Designing a minibinder against a DUF2867 domain-containing protein

A tryptophan in a loop is the most distinctive residue of this site on a DUF2867 domain-containing protein from Actinomycetes. Beside it lie helices rich in valine and alanine, bordered by charged side chains. The starting binder has 80 residues and three helices.

Target sequence: MTENSEMRPTTGSAAPVAFQQHDIDESIRAHSGMAAYDYADQFTIVTKAAASATPEEWARIALDEVAGTQGQVVWRVVLGLRLARRSAAGQVAGWPIVERGTTWITLGARSWLLSGRLVLEISDGTVSVGTFLRYESRLGGRVWAAVSPGHRRFAPELLNEATRILSARS

Starting binder: QDADIALALEFNRLLEENPDDEELIRAWAELVYDILKGFNRRFAADYDDDDDDDRFFRDFRYFLRDFLDFLYDYRRRRRR

Here is the predicted structure of the unmutated complex.
Amino acid sequence: MTENSEMRPTTGSAAPVAFQQHDIDESIRAHSGMAAYDYADQFTIVTKAAASATPEEWARIALDEVAGTQGQVVWRVVLGLRLARRSAAGQVAGWPIVERGTTWITLGARSWLLSGRLVLEISDGTVSVGTFLRYESRLGGRVWAAVSPGHRRFAPELLNEATRILSARS
Amino acid sequence: QDADIALALEFNRLLEENPDDEELIRAWAELVYDILKGFNRRFAADYDDDDDDDRFFRDFRYFLRDFLDFLYDYRRRRRR
């Protein structure tokens, strides 16, 4: 990768950019509802727009609008996740809603390869997305090993673009 | 195609009941490989229309390449 902390051309300093947070927040880990997992990560963006939408709205923008067809292919075809129709109640981008509160939403789904939980949380001018997976087979772990580099590239982009979309609404 | 995607979803459902069925897993891998090759071909055609530095576009192409390589290797290997 040739890009590394490159200057953004706008306000004379770097614009907020989502980043991987290697110390997973306790609140996000707790909201996952997954006591044991084989893989976890968290991505965070600092933005004035954080409180301008609910956790569910942030998740719909990032996972439905931004992730688009690419996200659906990865989730439904590659990972085999059993997702709902995107027109159904109780889902975001097809992911069943497991729980939600004022500052967070937890999504969950499973397949023959793995079980997953996604947590989006808004706190103190930040938005974070946590991904928690338990492998259901050895092949599930191997498939995720092949998918996860792309996931780690995509996840911050989802937050960057969702932030841009929400900020442009003014 | 849509028919291929529907079939892949059906394979995933069957594999929930028989996750260690090597013949079914191999069929799944072949089908997913073909779907992703087709998707990659369509995606590449759209990219030729001057989408410079589109990070979503670039990152998705890297994912497709890496995962197609994984499936190609998986399909070729003999299993115990």

All structures and binding changes here are computed, and none is measured in the lab. Each variant is made from the parent, the best design so far, and compared with it. Substitutions are always in the binder, and target residues are marked as such.

1. Q: R13 in helix 1 grazes target R82, and L36 in helix 2 rests on target V78. True or false: R13->K + L36->Y is predicted to weaken binding. A: True, and greatly, so the parent stays. K13 still grazes target R82 and Y36 reaches target V73 as well as V78, but binder F67 loses target A146. The larger, more polar tyrosine may unsettle the packing against these valines.

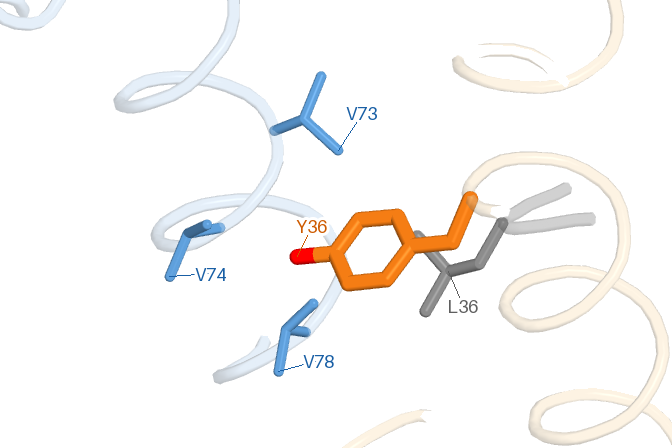
L36->Y beside target V73, V74 and V78, with the old side chain gray, the new one orange and target residues blue. Throughout, dashed lines are the polar contacts of just the one model drawn; the description keeps to bonds found in a majority of the models.

2. Q: I5 in helix 1 brushes target V77, and R55 in helix 3 forms a salt bridge with target E157. What is the predicted effect of I5->G + R55->E on binding? A: Strongly unfavourable, and the parent stays. Neither new residue holds a contact, and binder L9 leaves target R76. Glutamate probably repels target E157, while glycine may loosen helix 1.

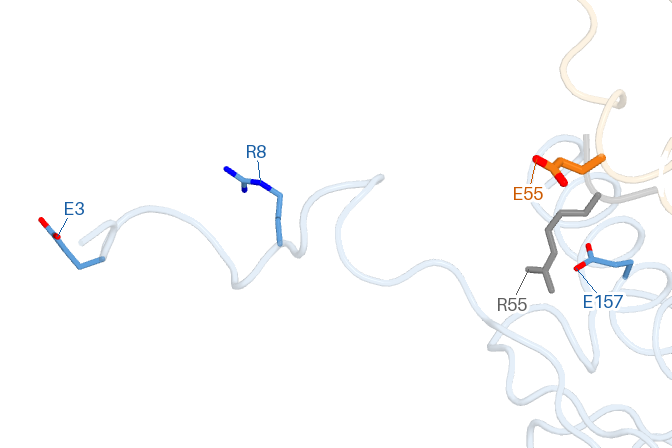
R55->E with target E3, R8 and E157.

3. Q: N12 in helix 1 hydrogen-bonds to target W112 and the backbone of target R76 and V77, while packing against target G80 and W112. F43 in helix 2 skims target Q70. Characterise the modelled outcome of N12->T + F43->L. A: Severely impaired binding, so the parent stays. L43 still skims target Q70, and T12 keeps the packing but none of the hydrogen bonds. Threonine likely cannot match the reach of asparagine's amide.

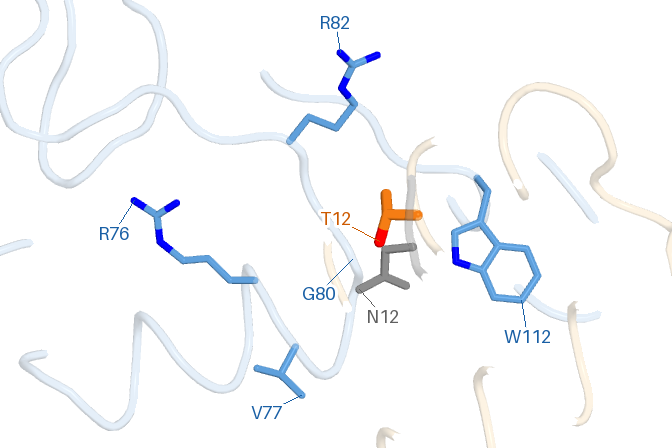
N12->T with target R76, V77, G80, R82 and W112.

4. Q: L15 in helix 1 lies against target W112, and R77 in helix 3 sits near the like charge of target R142. Does predicted binding survive L15->I + R77->M intact? A: No, it weakens, and the parent stays. I15 still meets target W112, M77 grazes target R142, and binder F39 loses target T69. Any relief of repulsion seems outweighed, perhaps because β-branched isoleucine suits the helix less well.

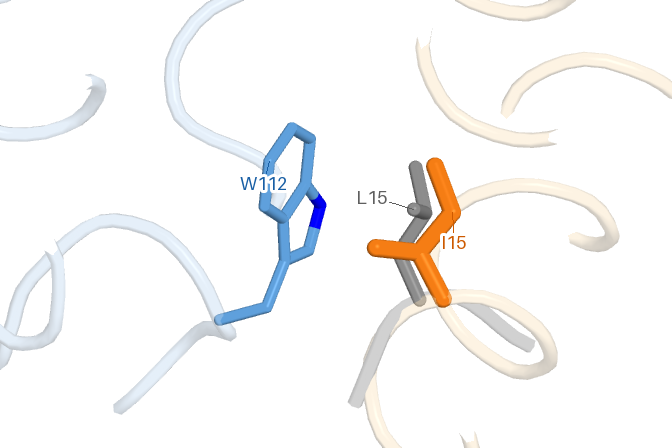
L15->I beside target W112.

5. Q: W28 in helix 2 packs against target W112 and L113, and binder R77 remains near target R142. Is binding expected to get worse or better with W28->V + R77->D? A: Much worse, most likely, and the parent stays. The variant cannot be placed reliably on the target, so its contacts are unknown. Aspartate could in principle attract target R142, which makes the loss of the large indole the likelier cause.

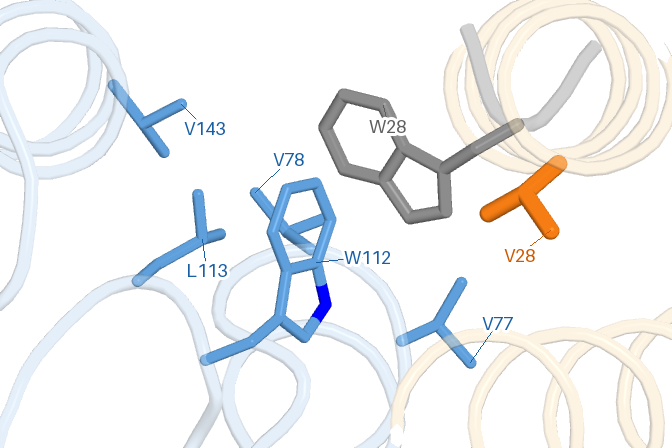
W28->V with target V77, V78, W112, L113 and V143.

6. Q: Binder N12 makes its hydrogen bonds beside target W112, while Y62 in helix 3 only brushes target R153. True or false: N12->A + Y62->K lowers predicted binding. A: True, so the parent stays. A12 just grazes target G80 and W112, while K62 lies against the like-charged target R153 and binder I35 gains target V77. As with threonine, the missing hydrogen bonds are a plausible cause.

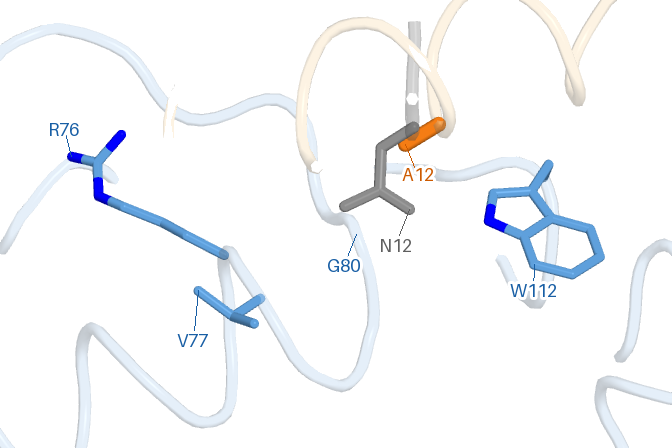
N12->A with target R76, V77, G80 and W112.

7. Q: In helix 3, D59 lightly touches target R153, F154 and E157, and D66 has no stable contact. Characterise the computed effect of D59->I + D66->R. A: Favourable: binding improves, and this variant becomes the parent. I59 packs against all three residues, R66 reaches target P149, and binder Y62 gains target P149 and G150, although binder F39 loses target T69. Isoleucine probably suits the phenyl ring and neighbouring side-chain stems better than an acid near target E157, but either substitution could be responsible.

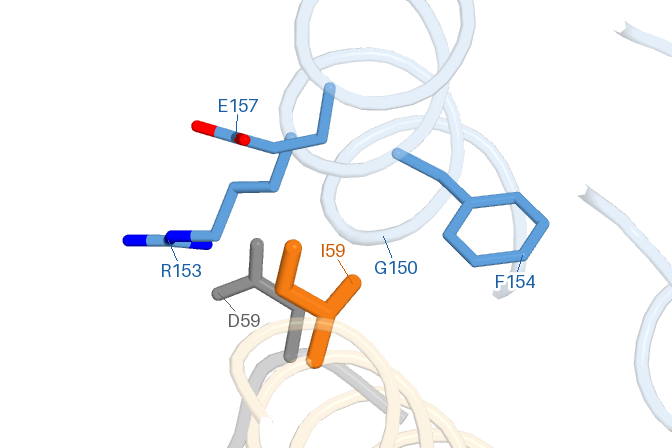
D59->I with target G150, R153, F154 and E157.

8. Q: In helix 3, F57 skims target Q70, and R75 has no lasting target contact. What binding outcome is predicted for F57->A + R75->L? A: Improved binding, and both substitutions pass into the new parent. A57 and L75 remain just as peripheral, and binder R55 adds packing against target E157. The contacts hardly explain the gain, though both new residues generally favour helices.

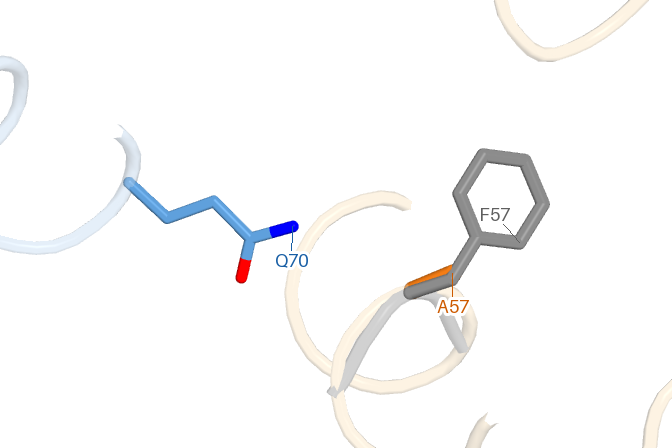
F57->A beside target Q70.

9. Q: Binder W28 lies against target W112 and L113, and F70 in helix 3 covers target R142, V143 and A146. Does modelled binding survive W28->F + F70->V intact? A: No, it falls sharply, and the parent stays. F28 exchanges both partners for target V77, and V70 loses target A146. Other contacts shift too, with binder V32 leaving target V77. Shrinking two aromatic side chains probably leaves both patches underfilled.

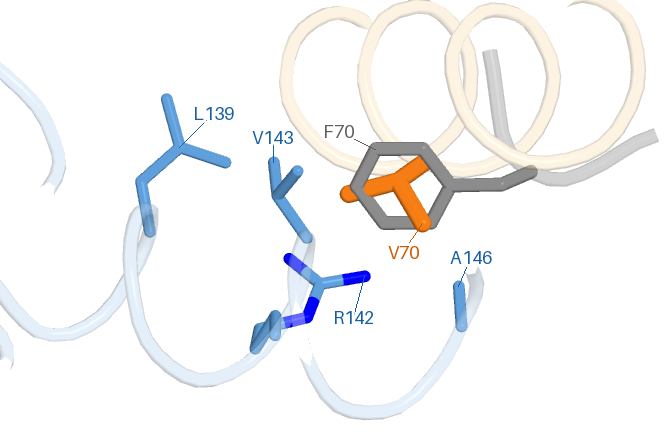
F70->V with target L139, R142, V143 and A146.

10. Q: E16 in helix 1 forms a salt bridge with target R82, and binder Y62 now rests on target P149, G150 and R153. Is predicted binding worse or better with E16->D + Y62->F? A: Most likely neither, so the parent stays. D16 keeps the bridge and adds a hydrogen bond to the backbone of target W112. F62 retains all three partners, suggesting that the tyrosine hydroxyl is dispensable.

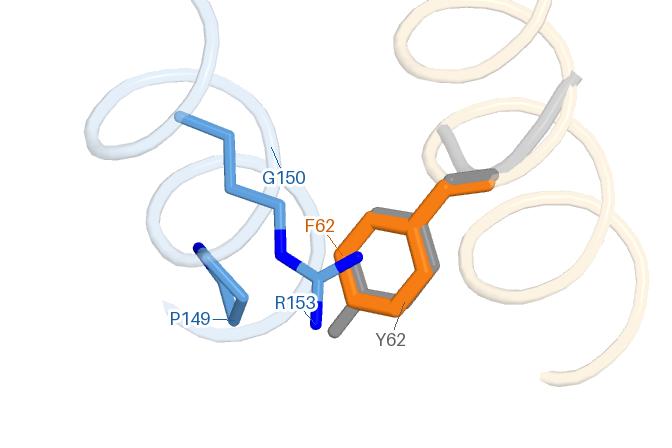
Y62->F with target P149, G150 and R153.

11. Q: Binder E16 pairs with target R82, and I25 in helix 2 touches target W112. True or false: E16->L + I25->A makes a weaker predicted binder. A: False; binding barely shifts, and the parent stays. L16 packs against target R82, S111 and W112, and A25 still reaches that tryptophan. Nonpolar contact may compensate for the lost salt bridge.

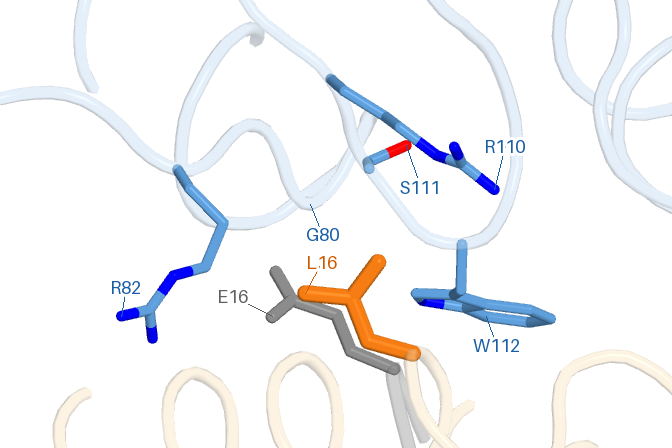
E16->L with target G80, R82, R110, S111 and W112.

12. Q: L31 in helix 2 has no stable target contact, while binder F70 spans target R142, V143 and A146. Characterise the predicted effect of L31->T + F70->V. A: Unfavourable: binding suffers, and the parent stays. T31 also makes no lasting contact, and V70 keeps only target A146. Valine again seems too small to span the patch, though threonine might also disturb the binder's fold.

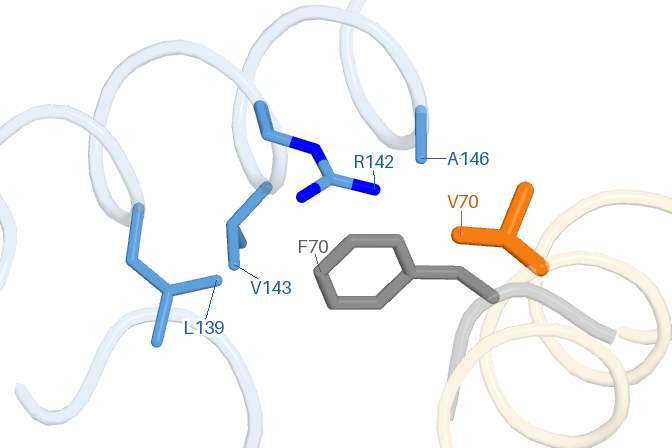
F70->V with target L139, R142, V143 and A146.

13. Q: E23 in helix 2 holds no target contact, whereas F56 in helix 3 meets target V66, F154, E157, L158 and E161. Characterise the computed outcome of E23->D + F56->R. A: Essentially unchanged binding, so the parent stays. D23 remains uninvolved. R56 packs against target V66 and F154 and hydrogen-bonds to the backbone of that valine, which may offset the reduced packing.

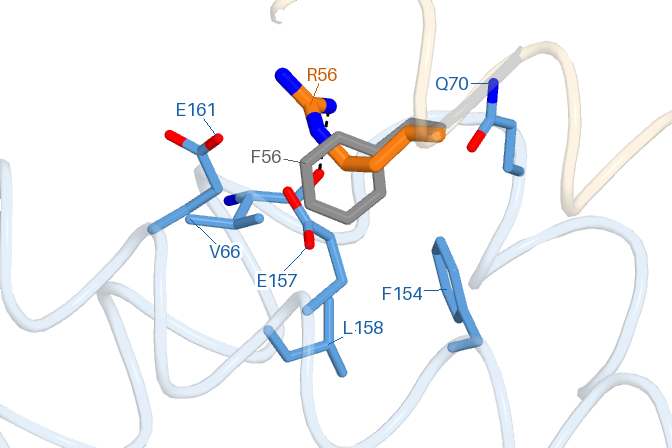
F56->R with target V66, Q70, F154, E157, L158 and E161.

14. Q: Binder I5 brushes target V77, and binder I59 packs against target R153, F154 and E157. Does predicted binding survive I5->G + I59->K intact? A: No, it weakens, and the parent stays. K59 keeps the same partners, but binder F56 loses target L158. G5 makes no stable contact and binder L9 leaves target R76, just as in variant 2. Glycine may be fraying helix 1, although a cost from burying lysine is also possible.

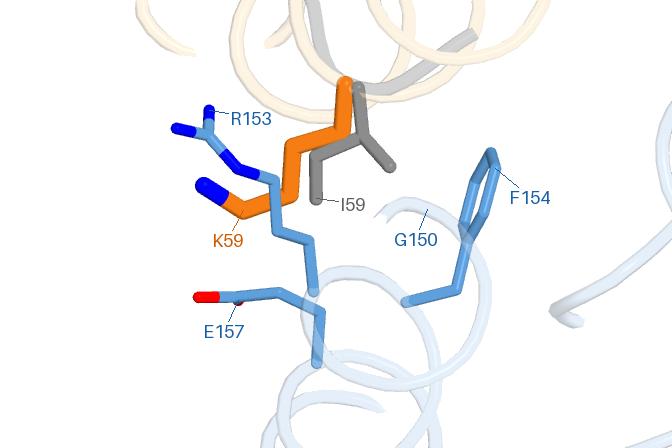
I59->K with target G150, R153, F154 and E157.

15. Q: Binder F43 skims target Q70, and F67 in helix 3 sits among target V78, V143, A146 and V147. Is binding expected to get worse or better with F43->N + F67->E? A: Most likely neither, and the parent stays. N43 loses touch, and E67 keeps only target V78. Binder R66 gains hydrogen bonds to the backbone of target A145 and A146, and binder F70 reaches target L139. These gains may offset placing an acid on a nonpolar patch.

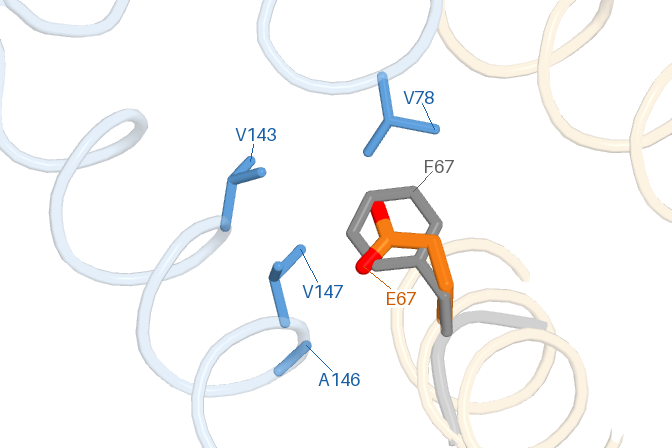
F67->E with target V78, V143, A146 and V147.

16. Q: Binder R13 grazes target R82, and binder F67 contacts target V78, V143, A146 and V147. True or false: R13->W + F67->L weakens modelled binding. A: False; it hardly moves, and the parent stays. W13 lies against target R82, and L67 keeps every partner except target V143. Binder F63 trades target V78 for G150, H151 and F154, so neighbouring side chains appear able to adjust.

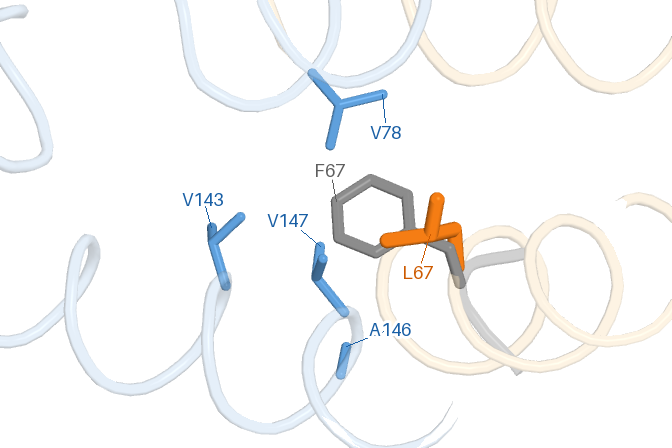
F67->L with target V78, V143, A146 and V147.

17. Q: Binder F56 meets target V66, F154, E157, L158 and E161, and binder F70 covers target R142, V143 and A146. Characterise the predicted effect of F56->Y + F70->I. A: Strongly unfavourable, so the parent stays. Y56 hydrogen-bonds to the backbone of target E157 but loses target L158 and E161, and I70 keeps only target A146. Since position 56 accepts arginine and every variant lacking F70 does worse, the missing ring at 70 is the likelier cause.

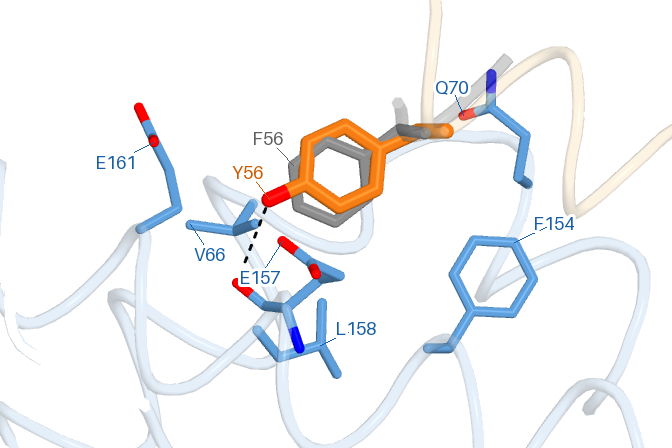
F56->Y with target V66, Q70, F154, E157, L158 and E161.

The best design overall is variant 8, carrying F57->A + D59->I + D66->R + R75->L. It is predicted to bind far better than the starting design, with a confidently modelled interface.

Final binder: QDADIALALEFNRLLEENPDDEELIRAWAELVYDILKGFNRRFAADYDDDDDDDRFARIFRYFLRRFLDFLYDYLRRRRR

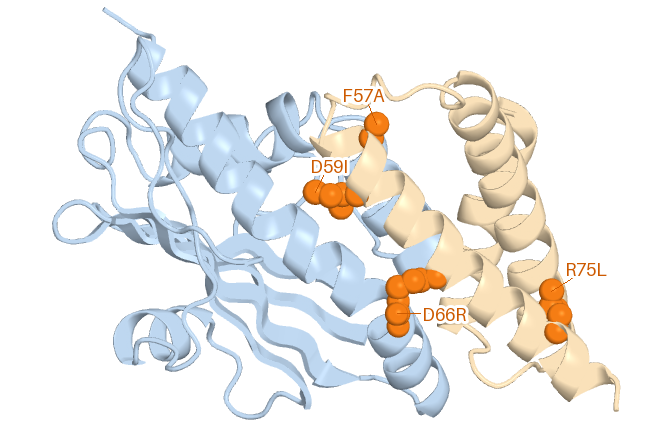
The final complex, with the target pale blue, the binder pale orange and side chains that differ from the start as orange spheres.

What does this target want from a binder? Every substitution comes paired, so each preference is an inference. Around target W112, the predictions favor asparagine at binder position 12 for its hydrogen bonds, with tryptophan at 28 and leucine at 15 for packing. Against the target's valine-rich helix, they favor keeping leucine at 36.

Along binder helix 3, they favor phenylalanine at 70 over target R142, V143 and A146, and arginine at 55 opposite target E157. Isoleucine at 59 and arginine at 66, together with an aromatic ring at 62, extend the packing from target P149 to E157. Alanine at 57 and leucine at 75 help as a pair, with little direct contact.

Binder positions 16, 25, 56 and 67 touch the target but tolerate some replacements, often with new contacts nearby. The predictions argue against smaller side chains at 28 or 70, losing the amide at 12, tyrosine at 36, an acid at 55 and glycine at 5.